Client: The feature that stands out at this site is an aspartate in the first helix of the target, a bacterial DUF924 domain-containing protein, because it offers negative charge right beside greasy side chains. Here are the two chains we start from.
Target sequence: MADPVEVLDFWLGEVGPAGWYAGGDELDAEVRQRFAEAWQAALGGGLEHWVEGTVATLAYIVLTDQMPRNMFRGTAEAFASDPLALAAARAALAAGWDMNAPEPERQFFYMPFEHSENAEDQALAVQLMTERLASDPEMALHARAHQAIIARFGRFPSRNDALGRETTPDEAVFLAEGGYGAVVRSLGG
Starting binder: DDDDDDEDDAEIMRLFRKAFALLRESRKAGAKKPSEEFLETVKELLRLFKKRIKRHGPLPPGDEFLNYLKRRVLEIVEKEIEARKKQ

In silico complex, binder last:
């Protein structure tokens, strides 16, 4: 089973910024092969001891927030550990662990808030991305895009099929008009 | 100076990623010893860590992430040396 160092070596070293948002079948398959067992352990409550200090907590958040989105693309499992990632991110903020990581890696401490369907978490994500990721203003732009969607619908309509949620007519129009991408364009460009 | 540290730290991250990419390529190709480019990459990483330590003294606990990177570079080198000896 992978440990925190293996998670970070892979995500920060092997994948890096070029791969964090690119996606792809090869990457998804490799994440599944190497980290699915660790993810199952986390989901079962077995990795709480990782939430300690900057390095191990960052690895836990990557494992529970980022990697499921690669491993389980298009299914409910992609979001199943989001509450665990959110709890770890709150612990990191309370302890100040996020500030020991440099940009751009620091962003992953804040992604669980950006992924939350809770409006207060969204507001916190916008604040953190603006204030603590200042070297990359696009981070705050994307956080505001997420916030706008939650402010409008109370949830992310792009997740409805994966979660078995019925899409409302307003959400269907939103998705047909370009969804998240259209929001980003309207705010930045 | 904080600006020099930021530039060096950014270069450390770039070279860290490069080292992993080179290892991945070598393993896919079945290579039995480190490439020359990998060794040069590691040498520059170690130089930047040494430069930072010489400028500021030992990395404090608050540089937890940089200490992680330094440990990982050294452990990767040790593993590659040990793996090559078994061949």
């Amino acid at each position: 089973m992978a440990d925190p160092v293996e998670v970070l070596d892979f995500w920060l070293g092997e994948v890096g910024p070029a791969g964090w948002y690119a996606g792809g079948d090869e990457l998804d398959a490799e994440v599944r092969q190497r980290f699915a067992e660790a993810w199952q352990a986390a989901l079962g409550g077995g990795l709480e001891h990782w939430v300690e200090g900057t390095v191990a907590t960052l690895a836990y958040i990557v494992l529970t927030d980022q990697m499921p989105r690669n491993m389980f693309r298009g299914t409910a499992e992609a979001f199943a550990s989001d509450p665990l990632a959110l709890a770890a991110a709150r612990a990191a903020l309370a302890a100040g662990w996020d500030m020991n990581a440099p940009e751009p890696e620091r962003q992953f401490f804040y992604m669980p808030f950006e992924h939350s369907e809770n409006a207060e978490d969204q507001a916190l994500a916008v604040q953190l991305m603006t204030e603590r990721l200042a070297s990359d203003p696009e981070m705050a732009l994307h956080a505001r895009a997420h916030q706008a969607i939650i402010a409008r619908f109370g949830r992310f309509p792009s997740r409805n099929d994966a979660l078995g949620r019925e899409t409302t007519p307003d959400e269907a129009v939103f998705l047909a008009e370009g969804g998240y991408g259209a929001v980003v364009r309207s705010l930045g460009g | 100076d904080d600006d020099d540290d930021d530039e060096d730290d950014a270069e450390i991250m770039r070279l860290f990623r490069k080292a992993f990419a080179l290892l991945r390529e070598s393993r896919k190709a079945g290579a039995k010893k480190p490439s020359e480019e990998f060794l040069e990459t590691v040498k520059e990483l170690l130089r930047l860590f040494k430069k930072r330590i010489k400028r500021h003294g030992p990395l404090p606990p608050g540089d937890e992430f940089l200490n992680y990177l330094k440990r990982r570079v050294l452990e990767i080198v040790e593993k590659e040396i040990e793996a090559r000896k078994k061949q």
The aspartate is Asp9 of the target. What does the binder, a three-helix minibinder, set against it?

Consultant: Binder helices 1 and 3 do the work. On helix 3, Tyr68 H-bonds to target Asp9 and packs on Leu8 and Val55, while Arg72 forms a salt bridge with Asp9. Nearby, Phe65 packs on Leu12, Ala101, Pro102 and Glu105, and Glu64 H-bonds to Thr54. On helix 1, Phe20 packs on Asp9, Gly13 and Glu14, Arg17 pairs with Glu105, and Arg24 pairs with Glu14 and Glu30. All of this, structures and binding effects alike, is computed, and only experiments could confirm it. I compare each mutant with the template, meaning the best design so far.

Client: Start on helix 1 with R17W and F20G together. How does that mutant do?

Consultant: It is a poorer predicted binder, so the template stays. Arg17 had its salt bridge with target Glu105 and packed on Gly13 and Pro17; Phe20 covered Asp9, Gly13 and Glu14. The mutant has no reliable predicted placement, so its new contacts can't be read. One likely factor is that tryptophan carries no charge to pair with Glu105, though the edits aren't separated.

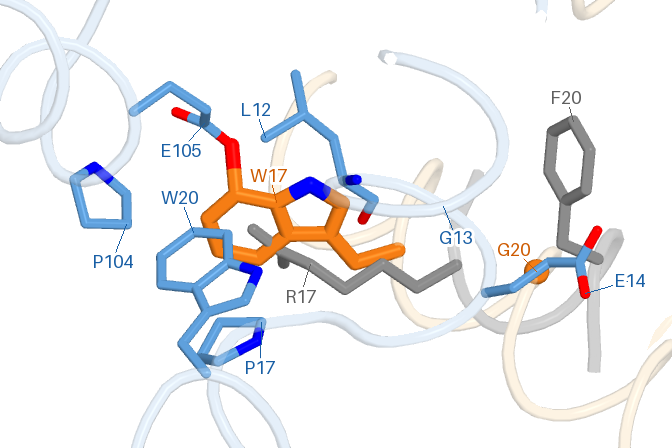
R17W and F20G near target Gly13, Glu14, Pro17 and Glu105, with old side chains in gray, new ones in orange and the target's residues in blue. These views use one predicted model apiece and draw its polar contacts as dashes; a bond that most other predictions lack is treated as absent in the text.

Client: Now helix 3: Y68F, plus A83R further along the same helix.

Consultant: Predicted binding is improved, and both edits join the template. Phe68 gives up the H-bonds to target Asp9 but packs on Val5, Leu8 and Val55. A nonpolar ring probably suits those nonpolar neighbours better. Residue 83 has no steady target contact before or after, so the visible change is at 68, but the pair was only tried together.

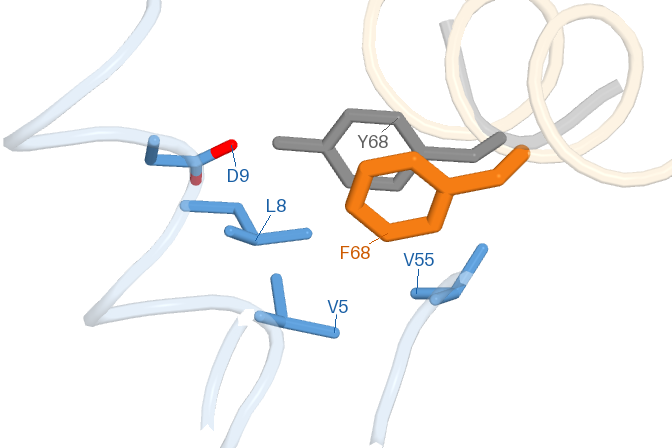
Y68F beside target Val5, Leu8, Asp9 and Val55.

Client: What about E64D with F65N, neighbours on helix 3?

Consultant: That mutant is expected to be a much weaker binder, and the template is kept. Glu64 H-bonds to target Thr54 and Asn100, and Phe65 packs on Leu12, Leu58, Ala101 and Pro102. With both changed, the model finds no dependable pose. Asparagine is small and polar, which probably serves a nonpolar pocket badly; aspartate keeps the charge on a shorter side chain, and its share is unknown.

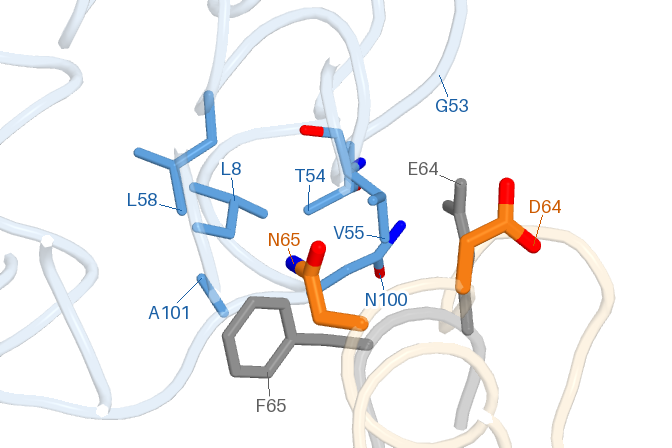
E64D and F65N, laid onto the template's pose, near target Thr54, Leu58, Asn100 and Ala101.

Client: Try F20G again, this time with F65Y.

Consultant: Computed binding goes down sharply, and neither edit is kept. Phe20 loses its packing on target Asp9, Gly13 and Glu14, and Phe65 its hold on Leu12, Leu58, Ala101 and Pro102, with no trustworthy placement in exchange. Tyrosine keeps the ring but adds a polar hydroxyl, which may be unwelcome among nonpolar residues. The loss can't be assigned to either edit.

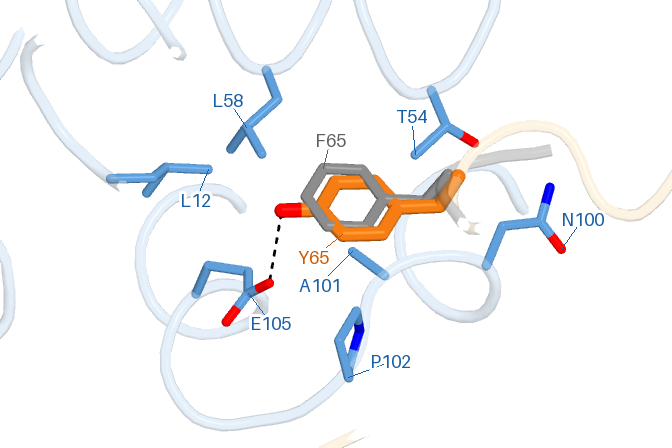
F65Y near target Leu12, Leu58, Ala101 and Pro102.

Client: Position 20 faces acidic residues. Suppose it becomes arginine, F20R, with K50R on helix 2?

Consultant: By the score this mutant is far inferior, so the template stands. Yet Arg20 does what charge suggests: it forms salt bridges with target Asp9 and Glu14. Residue 50 has no steady target contact either way. Glu64 loses its H-bond to the Thr54 side chain, but the contacts as a whole don't explain so large a drop.

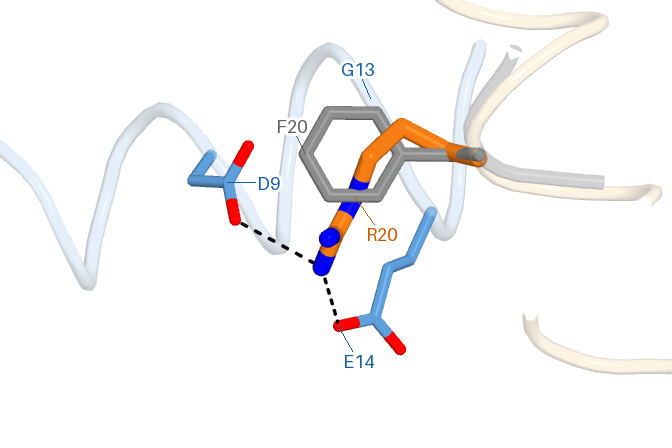
F20R facing target Asp9, Gly13 and Glu14.

Client: Next, R24V on helix 1 and F68M on helix 3.

Consultant: Much weaker binding is predicted, and both edits are dropped. In this template's pose Arg24 only grazes target Glu14, whereas Phe68 packs firmly on Val5, Leu8 and Val55. The mutant's pose is too uncertain to interpret. Methionine is nonpolar but not aromatic, so losing the ring may matter; valine also removes a positive charge near an acidic residue.

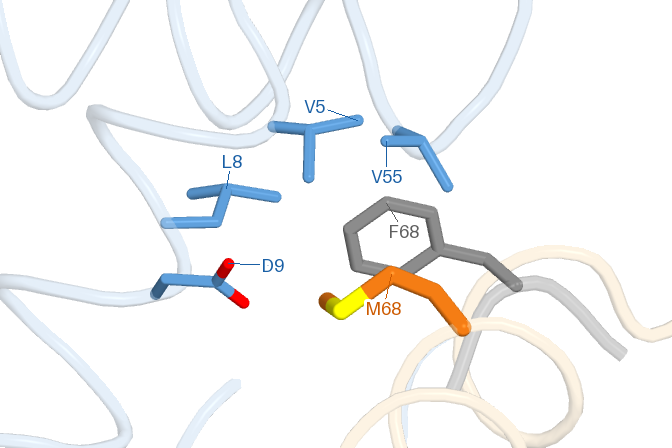
F68M at target Val5, Leu8 and Val55.

Client: And M13K near the start of helix 1, with E64Y?

Consultant: This one is a far poorer predicted binder, and the template doesn't change. Met13 packed on target Glu105, and Glu64 H-bonded to Thr54 and Asn100. Neither new side chain is confidently placed. Lysine's charge should suit Glu105, so charge offers no explanation there; swapping Glu64 for a bulky, uncharged tyrosine is a possible cause, but not an isolated one.

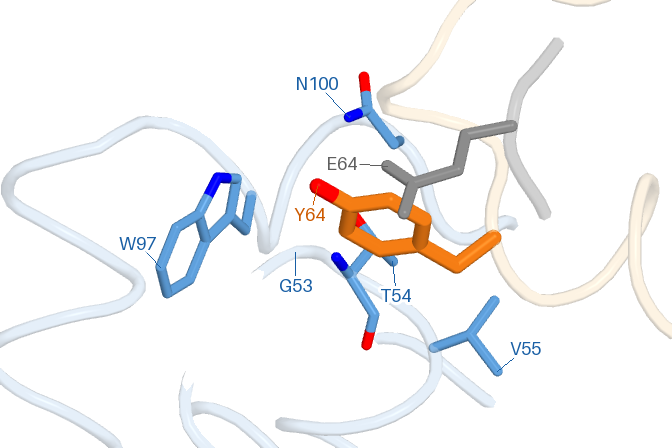
E64Y, laid onto the template's pose, near target Thr54, Val55 and Asn100.

Client: Take F20G once more, now with L23R one turn along helix 1.

Consultant: Computed binding goes up, and both edits are carried forward. Gly20 makes only slight contact with target Gly13 and Glu14, but Arg23, where leucine had no steady contact, forms salt bridges with Asp9 and Glu14. Arg27 also pairs with Glu14 and Glu30, despite sitting near the like-charged Arg34. Opposite charges probably account for the gain, though the pair wasn't split.

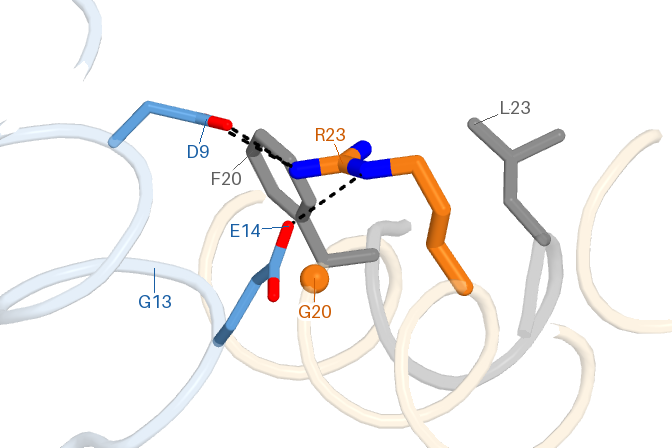
F20G and L23R near target Asp9, Gly13 and Glu14.

Client: Back to helix 3, with E64F and F65L.

Consultant: A large loss is predicted, so the template holds. Phe64 still packs on target Thr54 but makes none of Glu64's H-bonds there. Leu65 touches Ala101 and Pro102 but no longer Leu12 or Glu105. Lost polarity at 64 and a lost ring at 65 are both plausible reasons, and this mutant can't rank them.

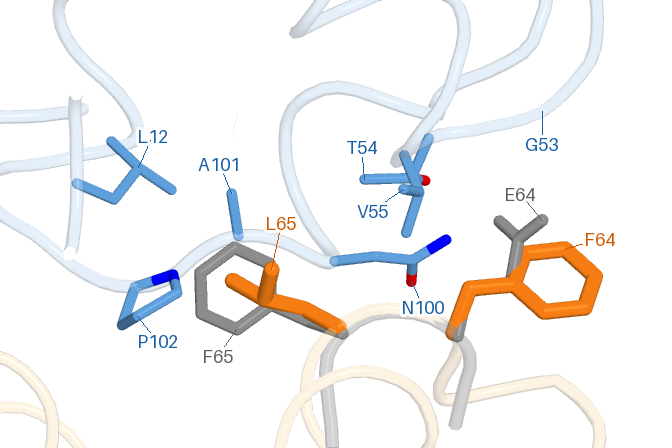
E64F and F65L near target Leu12, Thr54, Ala101 and Pro102.

Client: What if F65I is paired with F68Y, which restores the original tyrosine?

Consultant: The mutant is expected to bind far more weakly, and the template remains. Phe65 had packed on target Leu12, Pro102 and Glu105, and Phe68 on Val5, Leu8 and Val55. No firm pose replaces them. Isoleucine is nonpolar but lacks an aromatic ring, which may be part of the problem.

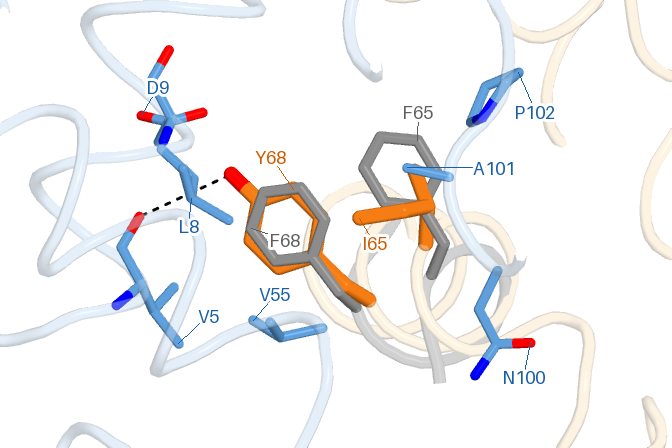
F65I and F68Y near target Val5, Leu8, Val55 and Pro102.

Client: Then F65I with F16W, on helix 1?

Consultant: Predicted binding is greatly reduced, and neither edit is adopted. Trp16 packs on target Gly13 just as Phe16 did. Ile65 shifts to Thr54, Ala101 and Pro102, leaving Leu12 and Glu105, while Arg23 loses its salt bridge with Asp9. The missing ring at 65 is the likelier culprit, since 16 keeps its contact, but that is an inference.

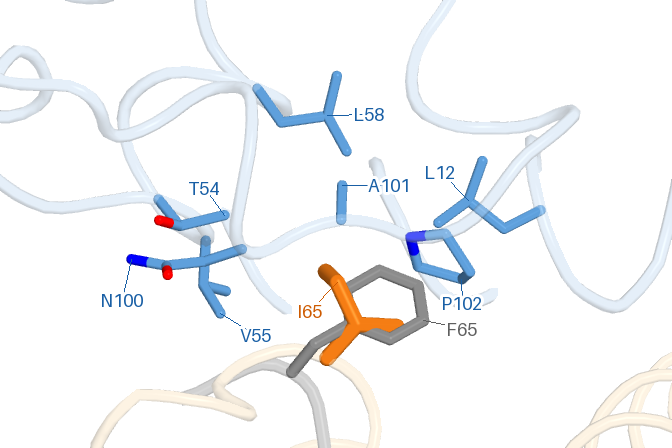
F65I near target Leu12, Thr54, Ala101 and Pro102.

Client: Does putting the phenylalanine back, G20F, with L66W on helix 3, change anything?

Consultant: It makes a weaker predicted binder, so Gly20 and Leu66 stay. Phe20 recovers its packing on target Asp9, Gly13 and Glu14, and Trp66 reaches Pro102. Against that, Arg23 loses its salt bridges with Asp9 and Glu14. The added packing apparently doesn't repay the lost charge pairing.

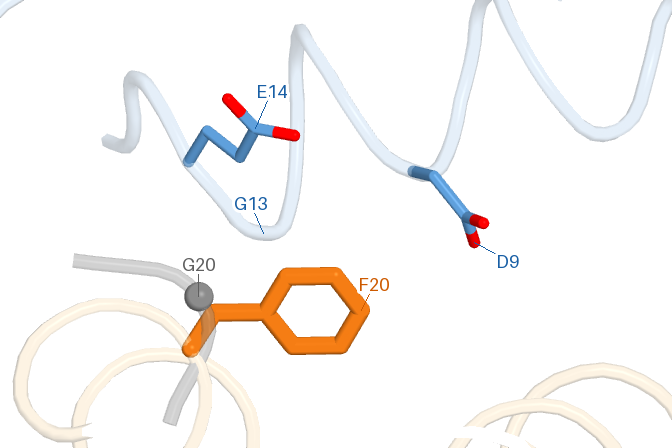
G20F near target Asp9, Gly13 and Glu14.

Client: R24I and F68V are next.

Consultant: By the score this is much inferior, and the template is retained. Arg24 now packs on target Glu14 and has a salt bridge with Glu30; isoleucine can't supply that charge. Valine at 68 is also smaller than phenylalanine and has no ring to set against Val5, Leu8 and Val55. Either change could contribute, and the mutant has no settled pose to help decide.

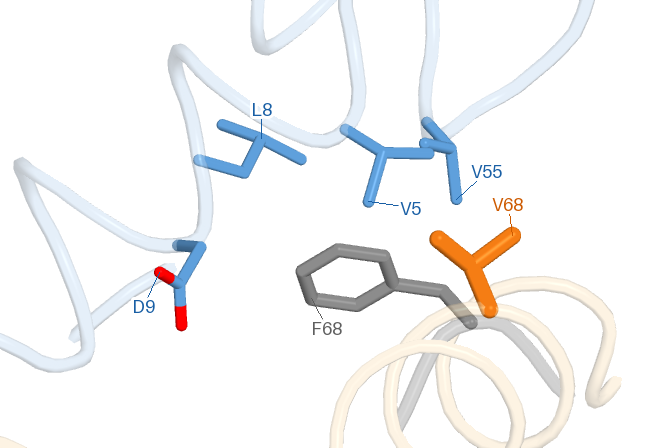
F68V near target Val5, Leu8 and Val55.

Client: And E64N with F68Y?

Consultant: Computed binding falls steeply, leaving the template as it was. Tyr68 regains its H-bonds to target Asp9 and still packs on Leu8 and Val55. Asn64, however, merely grazes Val55 and loses Glu64's H-bonds to Thr54, and Arg23 loses its link to Asp9. Losing the negative charge at 64 may matter, but both edits could be at fault.

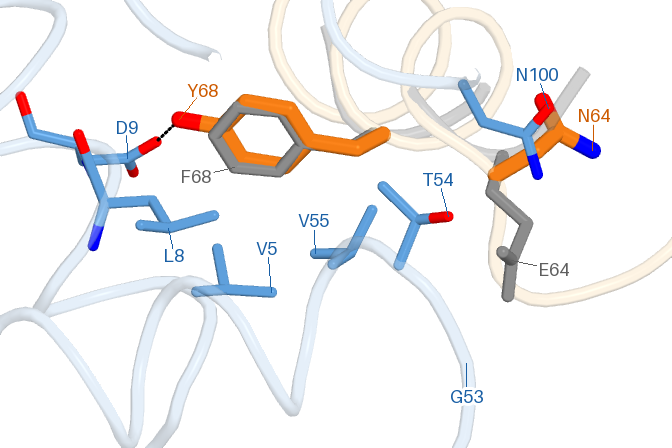
E64N and F68Y near target Leu8, Asp9, Thr54 and Val55.

Client: On helix 1, consider A21R together with R23L.

Consultant: A far weaker binder is predicted, and both edits are rejected. Ala21 has only light contact with target Gly13 and Glu14, while Arg23 holds salt bridges with Asp9 and Glu14. Leucine can't make those, a probable reason for the loss. The effect of the new arginine at 21 can't be judged, because the pose isn't dependable.

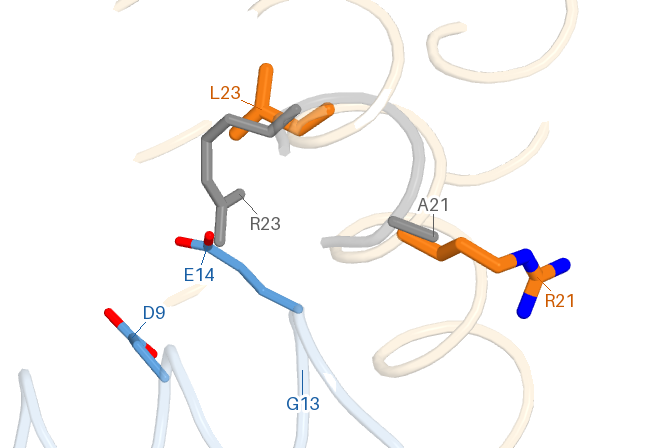
A21R and R23L near target Asp9, Gly13 and Glu14.

Client: Position 17 again, as R17Q, with V42L on helix 2.

Consultant: This is a better predicted binder, and both edits enter the template. Arg17's salt bridge with target Glu105 and its packing on Pro17 give way to H-bonds from Gln17 to Glu105 and to the backbone of Leu12. An uncharged polar side chain seems well suited here. Residue 42 has no steady target contact, though its share in the gain is untested.

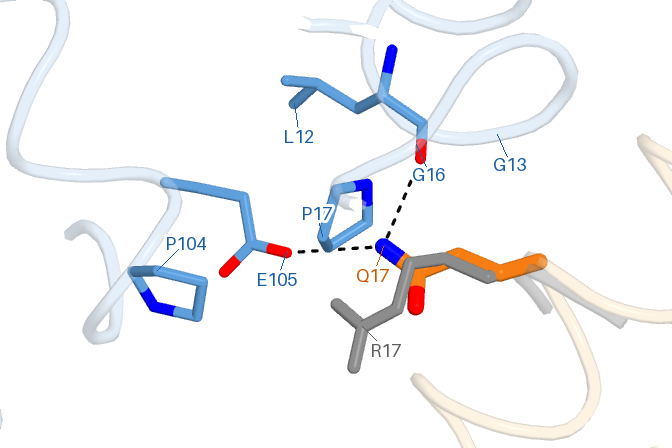
R17Q near target Leu12, Pro17 and Glu105.

Client: How about F65I with L66F?

Consultant: Predicted binding drops heavily, so the template is unchanged. Ile65 packs on target Thr54, Ala101 and Pro102 but leaves Leu12 and Glu105. Met13 and Gln17 also lose their contacts with Glu105. Phe66, like Leu66, has no steady target contact, so the lost ring at 65 is the more likely cause.

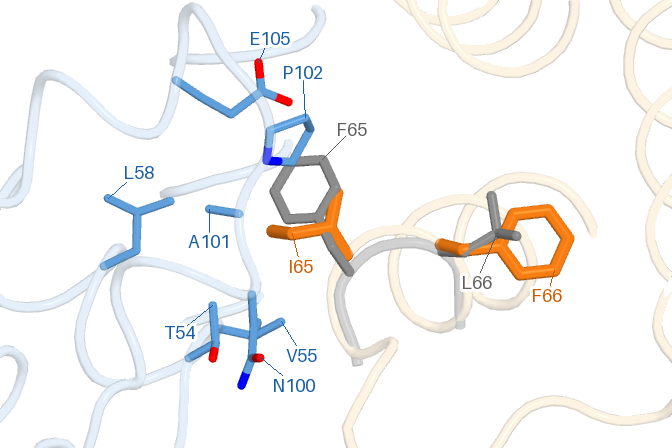
F65I and L66F near target Thr54, Ala101, Pro102 and Glu105.

Client: L66F again, with D9E, which changes the binder's own Asp9 rather than the target's.

Consultant: Predicted binding is essentially unchanged, and the template keeps its residues. Neither position has a steady target contact before or after, which fits the flat result. It also suggests that L66F is tolerated in this setting.

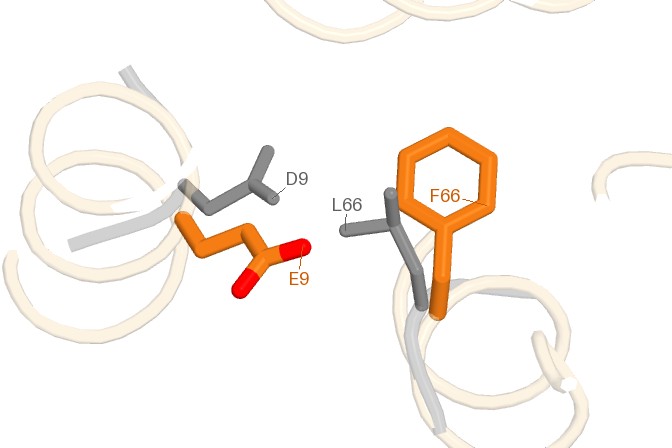
D9E and L66F on the binder, with no target residue close enough to be drawn.

Client: Which design comes out best overall?

Consultant: It is the template that took in R17Q and V42L. Relative to the start it carries R17Q, F20G, L23R, V42L, Y68F and A83R, and it is predicted to bind far better.
Final binder: DDDDDDEDDAEIMRLFQKAGALRRESRKAGAKKPSEEFLETLKELLRLFKKRIKRHGPLPPGDEFLNFLKRRVLEIVEKEIERRKKQ

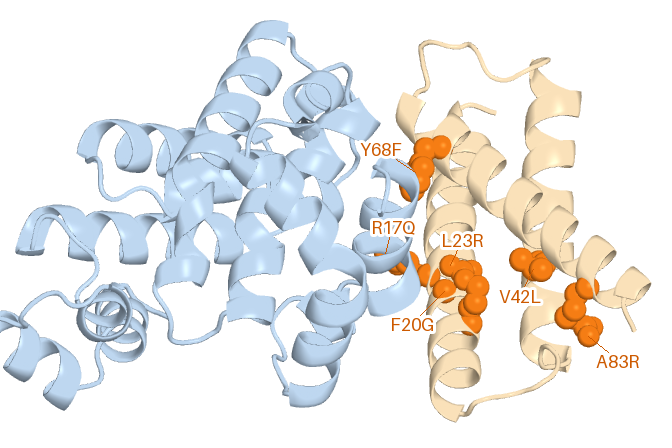
The whole final complex, with the target in pale blue, the binder in pale orange and the side chains that differ from the start as orange spheres.

Client: So what does this target want from a binder?

Consultant: The predictions favor an aromatic, nonpolar core on helix 3, flanked by matched charges. Phenylalanine is the best choice seen at 68, against target Val5, Leu8 and Val55, and at 65, against Leu12, Pro102 and Glu105. Every replacement tried at 65 came with a large predicted loss, though always alongside another edit. Glutamate is favored at 64, where it H-bonds to Thr54; aspartate, asparagine, tyrosine and phenylalanine all appeared in much weaker mutants, again never alone.

On helix 1, arginines at 23 and 24 suit the acidic Asp9, Glu14 and Glu30, and nonpolar replacements there are best avoided. Glycine at 20 looks favorable only in company with Arg23. Arginine at 20 is a caution: it made salt bridges, yet its mutant was far worse. At 17, glutamine is preferred over arginine, with tryptophan a doubtful choice. Arg27, Lys28 and Arg72 also make salt bridges in the final model, but they were never varied, so their importance remains open.